Researcher: The target is an HTH gntR-type domain-containing protein from Oscillospiraceae: MEYYSAEPRNDSTWGKSSSLHVYQMLRGSILTQKLAPGTRLTETAVAKDLCVSLTPVRQAFSMLATQGLLAVFPYRGTFVTILTKEYANDIISIRKVLEPLACDLAFEHLTPADADYLYLQCEMADIKAKSGNILASIDYDIRFHEFFFEKSNNALLLQVWDTMKNRVAFFQAGTKHIITSKVPLLVNRHGEMIRAVRQMDREALLAAMIAHLEITMCNAKLPSAREISYL

The starting binder is a nanobody: QVQLVESGGGLVQAGGSLRLSCTASGRISSLTYIAWFRQAPGKEREFLATVDLDDDETYYMDSVKGRFTISRDKGKNTVYLQMDSLKPEDTAVYYCTAWNYKDPDDFYWGQGTQVTVSS

Folding the sequences together gives this model.
Amino acid sequence: MEYYSAEPRNDSTWGKSSSLHVYQMLRGSILTQKLAPGTRLTETAVAKDLCVSLTPVRQAFSMLATQGLLAVFPYRGTFVTILTKEYANDIISIRKVLEPLACDLAFEHLTPADADYLYLQCEMADIKAKSGNILASIDYDIRFHEFFFEKSNNALLLQVWDTMKNRVAFFQAGTKHIITSKVPLLVNRHGEMIRAVRQMDREALLAAMIAHLEITMCNAKLPSAREISYL
Amino acid sequence: QVQLVESGGGLVQAGGSLRLSCTASGRISSLTYIAWFRQAPGKEREFLATVDLDDDETYYMDSVKGRFTISRDKGKNTVYLQMDSLKPEDTAVYYCTAWNYKDPDDFYWGQGTQVTVSS
Repeated sequence: MEYYSAEPRNDSTWGKSSSLHVYQMLRGSILTQKLAPGTRLTETAVAKDLCVSLTPVRQAFSMLATQGLLAVFPYRGTFVTILTKEYANDIISIRKVLEPLACDLAFEHLTPADADYLYLQCEMADIKAKSGNILASIDYDIRFHEFFFEKSNNALLLQVWDTMKNRVAFFQAGTKHIITSKVPLLVNRHGEMIRAVRQMDREALLAAMIAHLEITMCNAKLPSAREISYL
Repeated sequence: QVQLVESGGGLVQAGGSLRLSCTASGRISSLTYIAWFRQAPGKEREFLATVDLDDDETYYMDSVKGRFTISRDKGKNTVYLQMDSLKPEDTAVYYCTAWNYKDPDDFYWGQGTQVTVSS
């Protein structure tokens, strides 16, 4: 019923921009939990609510399903994905391979000044979270990790990250909404990685990224797949 | 391709005020934020406050909140830091920085301006 609004007007003709607009509104609604986990969605209801045709809604549903934000069950319907311990573990296990690799490859292109950029991503994420702008907070957190993929000089590795980053955003949104108060500041949780970059210490950076990912999973209090039901 | 110039530093008594300026020139259209840092002798650089250049929203660290205020003159491409109720621990070199949060290579520093607060 209530959807996230991006505010920017659409200057394009109908077609691509309508599909992207629907996608962004639904994605924002899922990440802010205006559409709660496990909510059933139908293309016709969404099209009616947004005053758009079915075609852009189908395209948005397909993109969101491919990104793991919608769960599709033949003959039962389409639902907002529920973040379970099992799904979170799958996300983290992949990140524990990809992100240390990105850090290692990026190291050849890092300078101590990059620590200032990384620090500011964390401060802005914390600032946006404190102001209630959860989407912006998640985007800054994603930018922190994405930096190492961009600096890796490995275009294929960056493409692999692009396929994962909406799942990472979903993980971040799920954990931030479960922890409703006193979330540890992102600047503190990333502090060892920032320091390792400032000191140009490769081994410290790799160890800090792995430790960060392990602590992130340990702090997540999520239902098991056995505890949830899509209705 | 962006140059930042700070001015307005100096010596002031505790409890006094100063206004710092940061003027940007060059290819500034891609910048999304201007921020203030300071660095006291023997300490790491400390983030203080920032302004979002798209909507003029301002953000402050707790250490300066209520005492420092960012304002902007868009016509002069200048950001100000009004510093009130200054304390001796505010003594530092103050730096402005400007960046595009989506592009780490689009990140610039000014030369710094000294602020000294006497007790």

Modeller: All structures and binding changes here are computed predictions, not laboratory measurements.

Researcher: Numbering sequentially along each chain, the binder's Pro104 in CDR3 rests against the target's Tyr117 and Phe147. Would you expect Pro104Ile to help engagement?

Modeller: No, it is predicted to hinder it. The variant has no reliable binding pose. Proline's compact ring may both fit those aromatics and shape the loop.

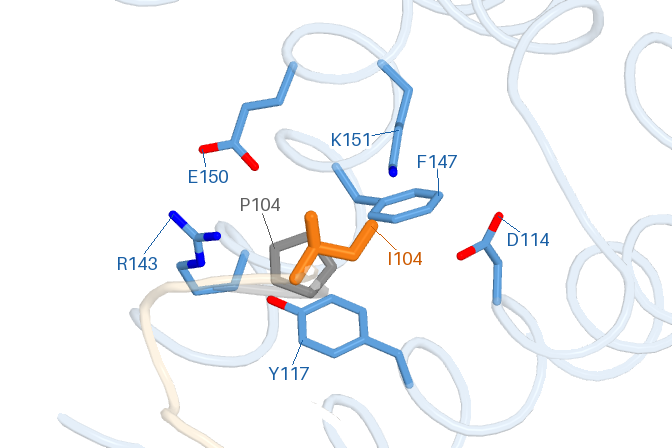
Pro104Ile on the earlier pose near target Tyr117 and Phe147, with the old side chain gray, the new one orange and target residues blue. Here and below, any dashes link polar atoms that lie close in one sampled model; only those that persist from model to model count as bonds in the text.

Researcher: In CDR2, Thr50 grazes target Met124, while CDR3's Trp99 lies against target Leu120 and Met124. Do Thr50Phe, Trp99Phe and Pro104Tyr together compromise binding?

Modeller: Yes, predicted binding is weaker than at the start. No clear pose emerges. Losing the proline again may contribute, but the swaps cannot be separated.

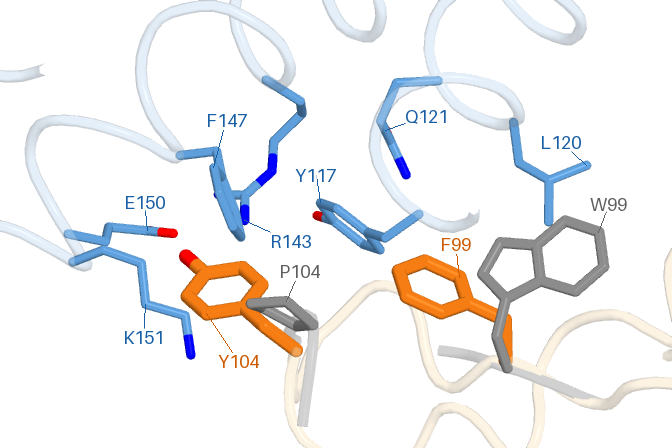
Pro104Tyr and Trp99Phe on the earlier pose, near target Tyr117, Leu120 and Phe147.

Researcher: In CDR3, Asn100 brushes target Tyr117, and Phe107 covers target Asp116 and Leu120. Is Asn100Ser with Phe107Leu favourable?

Modeller: It is about neutral in the prediction, so the start remains the working design. Ser100 still brushes Tyr117, and Leu107 meets target Asp116 and Tyr117, apparently trading one nonpolar contact for another.

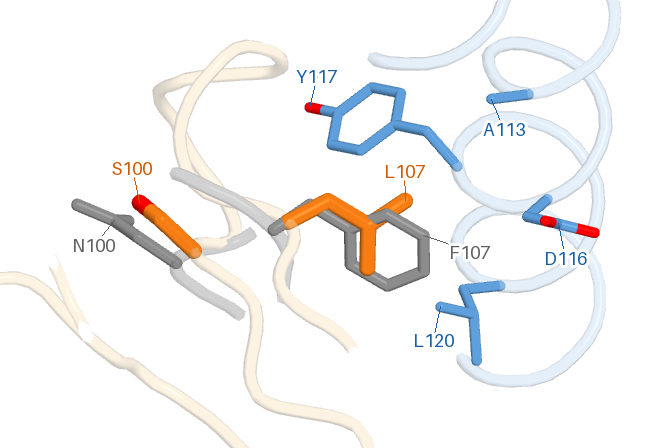
Phe107Leu and Asn100Ser beside target Asp116, Tyr117 and Leu120.

Researcher: The backbone of CDR3's Lys102 hydrogen-bonds to target Arg143. Should Lys102Tyr help, paired with Trp99Tyr at the contact with target Leu120 and Met124?

Modeller: No, the pair is expected to hinder engagement severely. The binder cannot be placed with confidence. Tyrosine may cover that nonpolar patch less well than tryptophan, though either swap could be responsible.

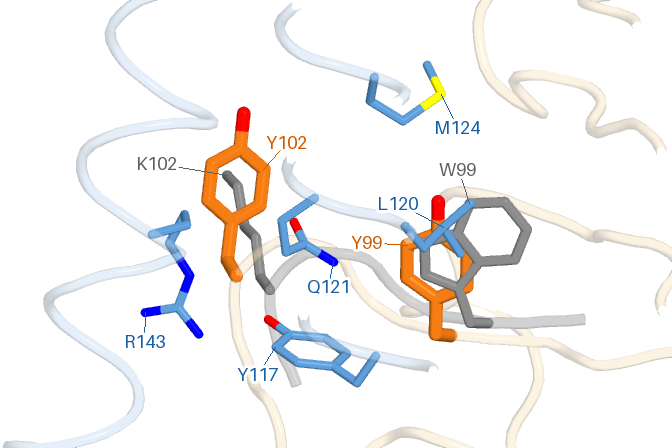
Trp99Tyr and Lys102Tyr near target Leu120, Met124 and Arg143.

Researcher: CDR3's Tyr101 leans on target Tyr140, and its backbone hydrogen-bonds to target Tyr117. Does Tyr101His compromise binding?

Modeller: Yes, the predicted loss is large. There is no dependable pose to inspect, but histidine may be too polar for a site that prefers a hydrophobic surface.

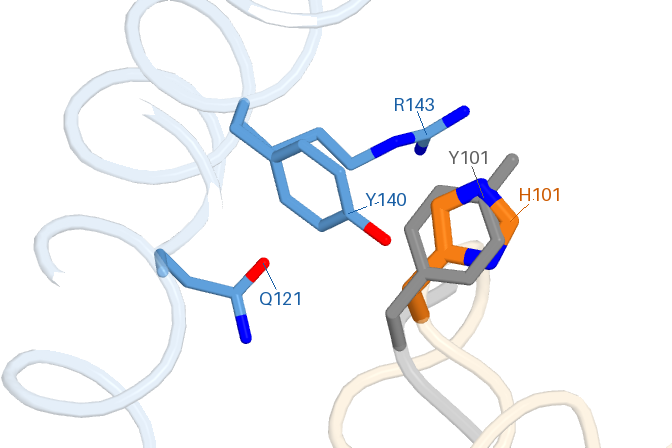
Tyr101His among target Gln121, Tyr140 and Arg143.

Researcher: CDR1's Tyr33 touches target Met124 and Tyr140, hydrogen-bonding to the latter. Is Tyr33Glu favourable, together with Phe107Tyr over target Asp116 and Leu120?

Modeller: Yes, the prediction is favourable, and this becomes the working design. Glu33 keeps the Met124 contact and forms a salt bridge with target Lys128, while Tyr107 lies against target Tyr117. The binder's Trp99 gains packing and a hydrogen bond with Tyr140, although its Tyr59 and Tyr101 lose hydrogen bonds to Lys128 and Tyr117 respectively. The new charge pair may help, but neither swap is isolated.

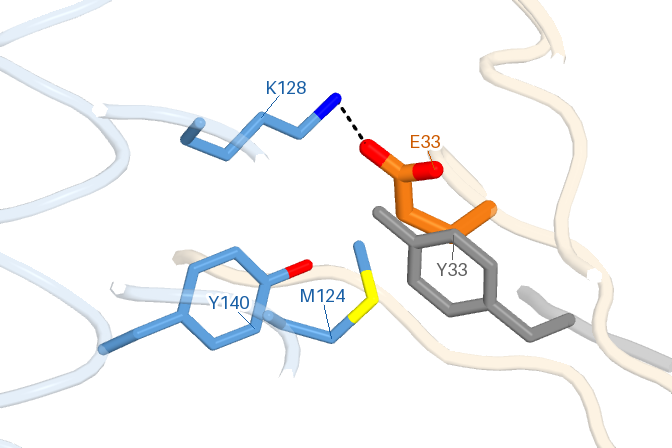
Tyr33Glu beside target Met124, Lys128 and Tyr140.

Researcher: CDR2's Tyr59 now rests on target Ile127, and Trp99 spans target Leu120, Met124 and Tyr140. Would you expect Tyr59Val with Trp99Ile to help?

Modeller: No, modelled engagement is far poorer. No trustworthy pose appears. These smaller, branched side chains probably lack the reach of the rings, and isoleucine cannot supply tryptophan's hydrogen bond.

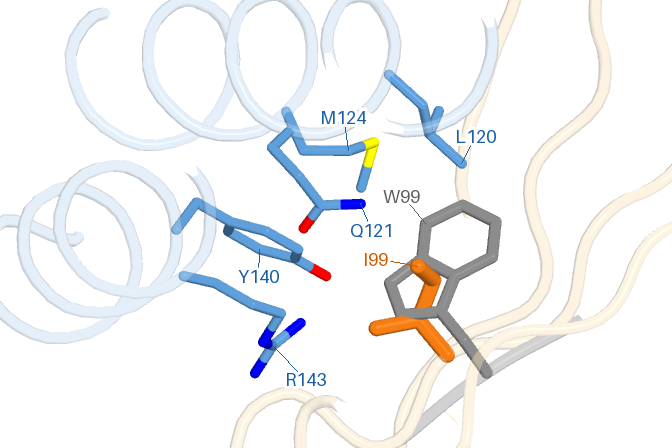
Trp99Ile near target Leu120, Met124 and Tyr140.

Researcher: Glu33Tyr would remove the salt bridge to target Lys128, and Trp99Leu would replace that same tryptophan. Does the pair compromise binding?

Modeller: Yes, predicted binding falls sharply. The pose is uncertain. Since Tyr33 is accommodated in the starting design, losing the broad tryptophan ring is the likelier cause.

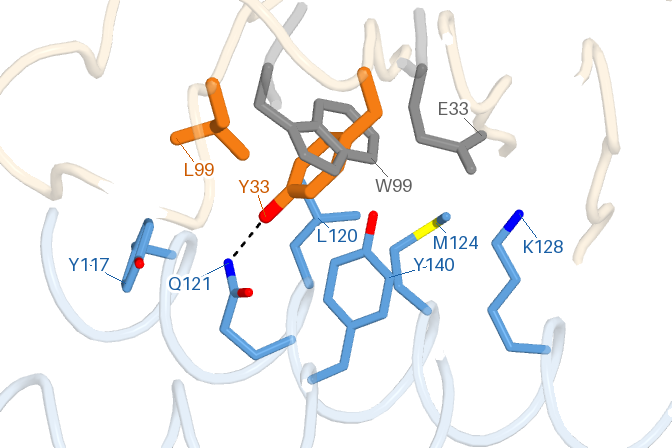
Glu33Tyr and Trp99Leu near target Leu120, Met124, Lys128 and Tyr140.

Researcher: Glu33 pairs with target Lys128, Tyr107 touches target Tyr117, and CDR3's Asp106 has no lasting target contact. Are Glu33Tyr, Asp106Leu and Tyr107Leu favourable together?

Modeller: Yes, they are predicted to be, and all three enter the working design. The pose shifts. Tyr33 regains its hydrogen bond to target Tyr140, Tyr59 regains its bond to Lys128, and Leu107 spans target Asp116, Tyr117 and Leu120. A salt bridge between framework Glu44 and target Arg198 is lost.

Leucine may fit this stretch of helix more snugly. Leu106 has no stable partner, so contacts do not explain any part it plays.

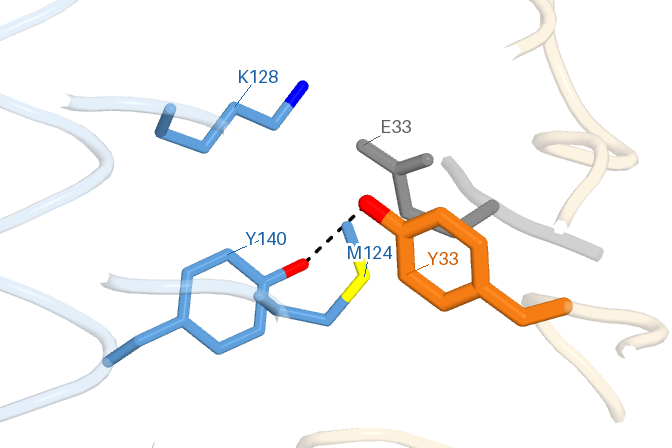
Glu33Tyr beside target Met124, Lys128 and Tyr140.

Researcher: CDR2's Asp54 skims target Arg9 and Asn10, Tyr33 bonds to target Tyr140, and Pro104 still meets target Tyr117 and Phe147. Should Tyr33Glu, Asp54Arg and Pro104Phe help engagement?

Modeller: No, they are predicted to hinder it greatly. No convincing pose results. Glu33 is tolerated in an earlier variant, so suspicion falls on replacing the proline, though Arg54 may also matter.

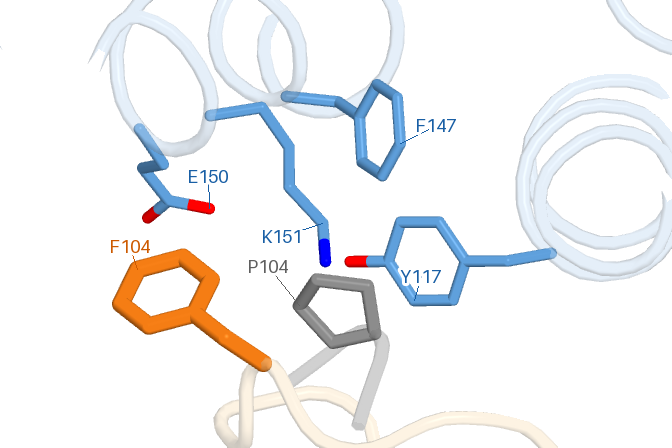
Pro104Phe on the earlier pose, near target Tyr117 and Phe147.

Researcher: The binder's Tyr59 sits against target Ile127 and hydrogen-bonds to target Lys128. Does Tyr59Thr alone compromise binding?

Modeller: Yes, computed binding is much worse. Thr59 still touches Ile127 but loses the hydrogen bond, probably because it is too short, and binder Lys102 loses its packing against target Arg143. New salt bridges from binder Glu57 and Asp62 to target Lys128 and Lys130 apparently do not compensate.

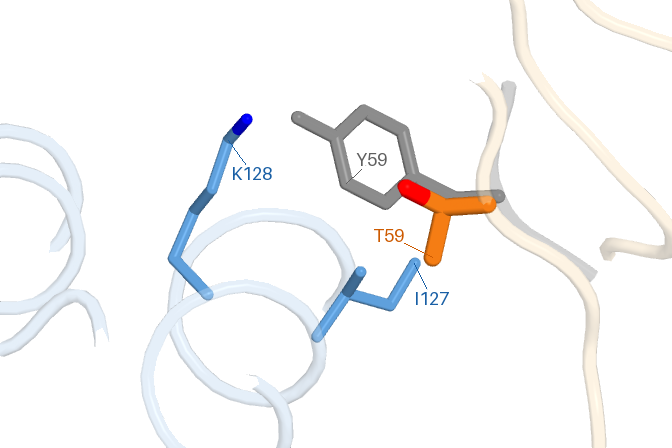
Tyr59Thr beside target Ile127 and Lys128.

Researcher: Is Pro104Gly a favourable change where the binder meets target Tyr117 and Phe147?

Modeller: No, it is strongly unfavourable in the prediction. The binder finds no clear placement. Glycine removes the ring and frees the backbone. With larger replacements also faring poorly, proline's shape and rigidity seem to be what counts.

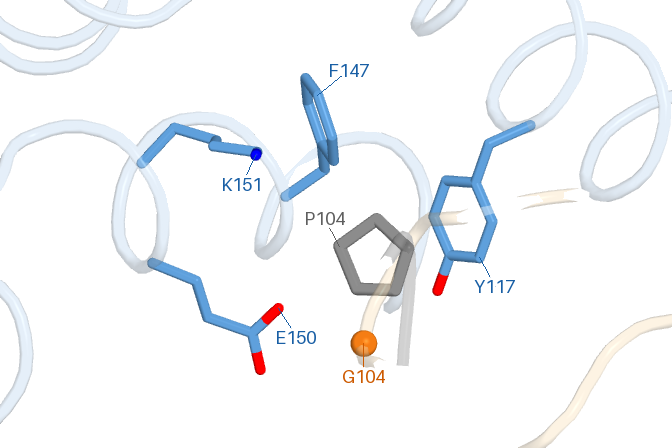
Pro104Gly on the earlier pose, near target Tyr117 and Phe147.

Researcher: The binder's Leu107 lies across target Asp116, Tyr117 and Leu120. Would you expect Leu107Asn to help?

Modeller: No, I would expect far weaker engagement. The pose is unresolved. Asparagine is close to leucine in size, which suggests that the cost comes from burying a polar amide against a largely nonpolar surface.

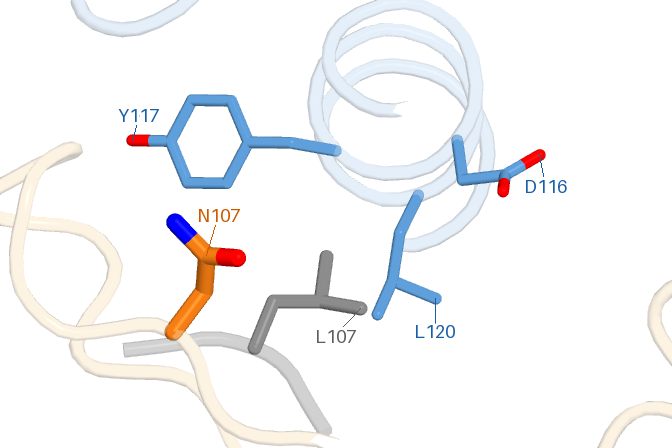
Leu107Asn beside target Asp116, Tyr117 and Leu120.

Researcher: The binder's Tyr101 now touches target Arg9, Tyr140 and Arg143, with backbone hydrogen bonds to target Tyr117 and Gln121. Does Tyr101Ile compromise binding?

Modeller: No, it is a predicted improvement and joins the working design. Ile101 keeps the backbone bonds and nestles against target Gln121, Met124 and Tyr140. Elsewhere, binder Asp52 gains a salt bridge with target Lys128, and binder Met61 meets target Glu123. Given the histidine result, hydrophobic fit seems to matter more here than an aromatic ring.

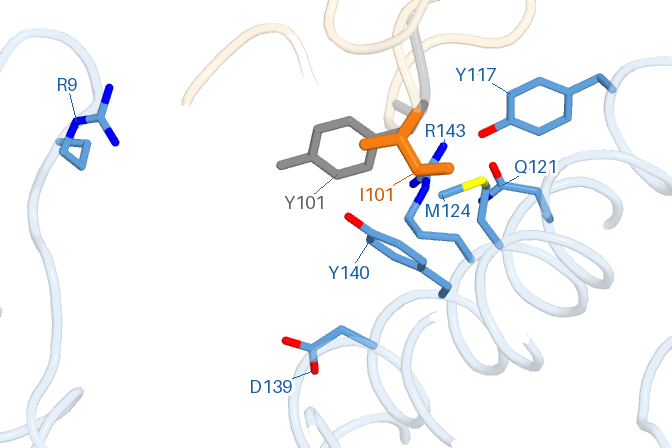
Tyr101Ile among target Tyr117, Gln121, Met124 and Tyr140.

Researcher: CDR3's Asp103 only grazes target Tyr117 and Arg143. Is Asp103Pro favourable, combined with Ile101Tyr at the contact with target Gln121, Met124 and Tyr140?

Modeller: No, the pair is modelled as highly unfavourable. It yields no reliable pose. Earlier designs accommodate Tyr101, so the new proline may be distorting the loop, on top of the loss of isoleucine's advantage.

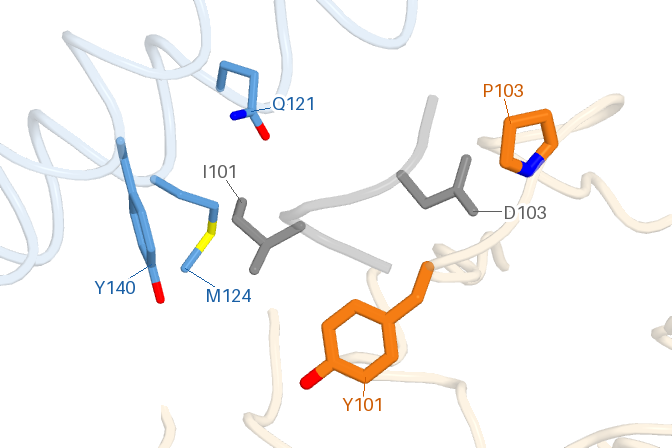
Ile101Tyr and Asp103Pro on the earlier pose, with target Gln121, Met124 and Tyr140.

Researcher: The binder's Asp54 lightly touches target Arg9, and Leu107 still covers target Asp116, Tyr117 and Leu120. Does Asp54Glu with Leu107Trp compromise binding?

Modeller: Yes, predicted binding drops steeply. The placement is uncertain. Tryptophan may be too bulky where leucine, phenylalanine and tyrosine fit, though Glu54 cannot be ruled out.

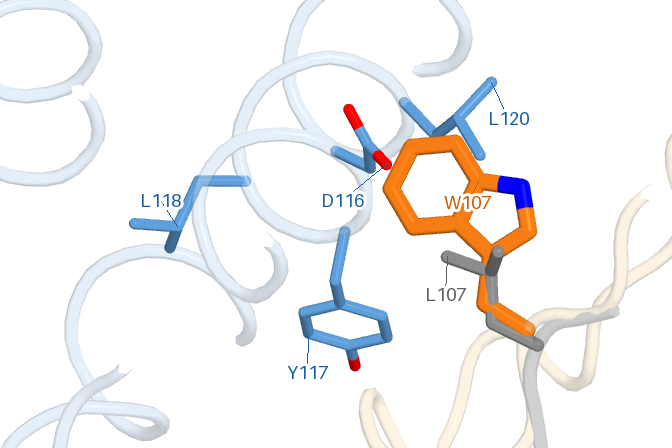
Leu107Trp on the earlier pose, near target Asp116, Tyr117 and Leu120.

Researcher: Which design is best overall?

Modeller: The working design carrying Tyr101Ile, Asp106Leu and Phe107Leu relative to the start, with far better predicted binding: QVQLVESGGGLVQAGGSLRLSCTASGRISSLTYIAWFRQAPGKEREFLATVDLDDDETYYMDSVKGRFTISRDKGKNTVYLQMDSLKPEDTAVYYCTAWNIKDPDLLYWGQGTQVTVSS

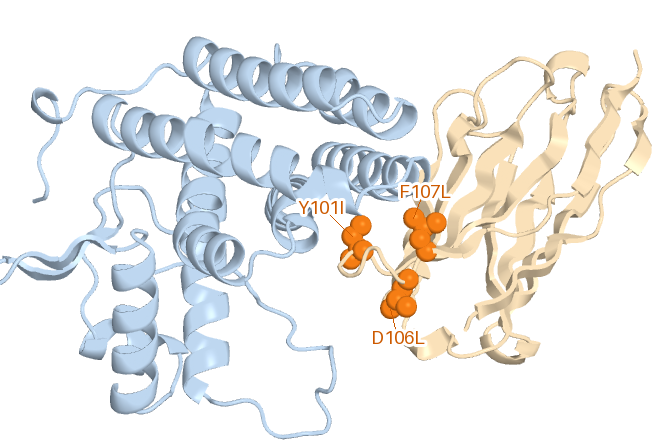
The final complex, with the target pale blue, the binder pale orange and side chains that differ from the start as orange spheres.

Researcher: What does this target want from a binder?

Modeller: The predictions favour hydrophobic cover over the target's helical face around Tyr117, Leu120, Met124, Ile127 and Tyr140. In the binder's CDR3, that means isoleucine at 101, proline at 104 and a medium-sized nonpolar residue such as leucine at 107. Trp99 also looks worth keeping, although it is only ever replaced alongside other swaps. Framework Phe37 and Phe47 extend the cover over target Tyr119 and Leu120.

Around that core, the favoured design has Tyr59 and Asp52 engaging target Lys128, Trp109 bonding to target Asp116, and CDR3 backbone bonds to target Tyr117, Gln121 and Arg143. Binder position 33 seems more forgiving, with tyrosine reaching target Tyr140 or glutamate reaching Lys128.

The predictions argue against shortening the binder's Tyr59, replacing Pro104, or putting polar residues such as histidine at 101 or asparagine at 107. Less certainly, they also disfavour a smaller residue at 99, proline at 103 and tryptophan at 107.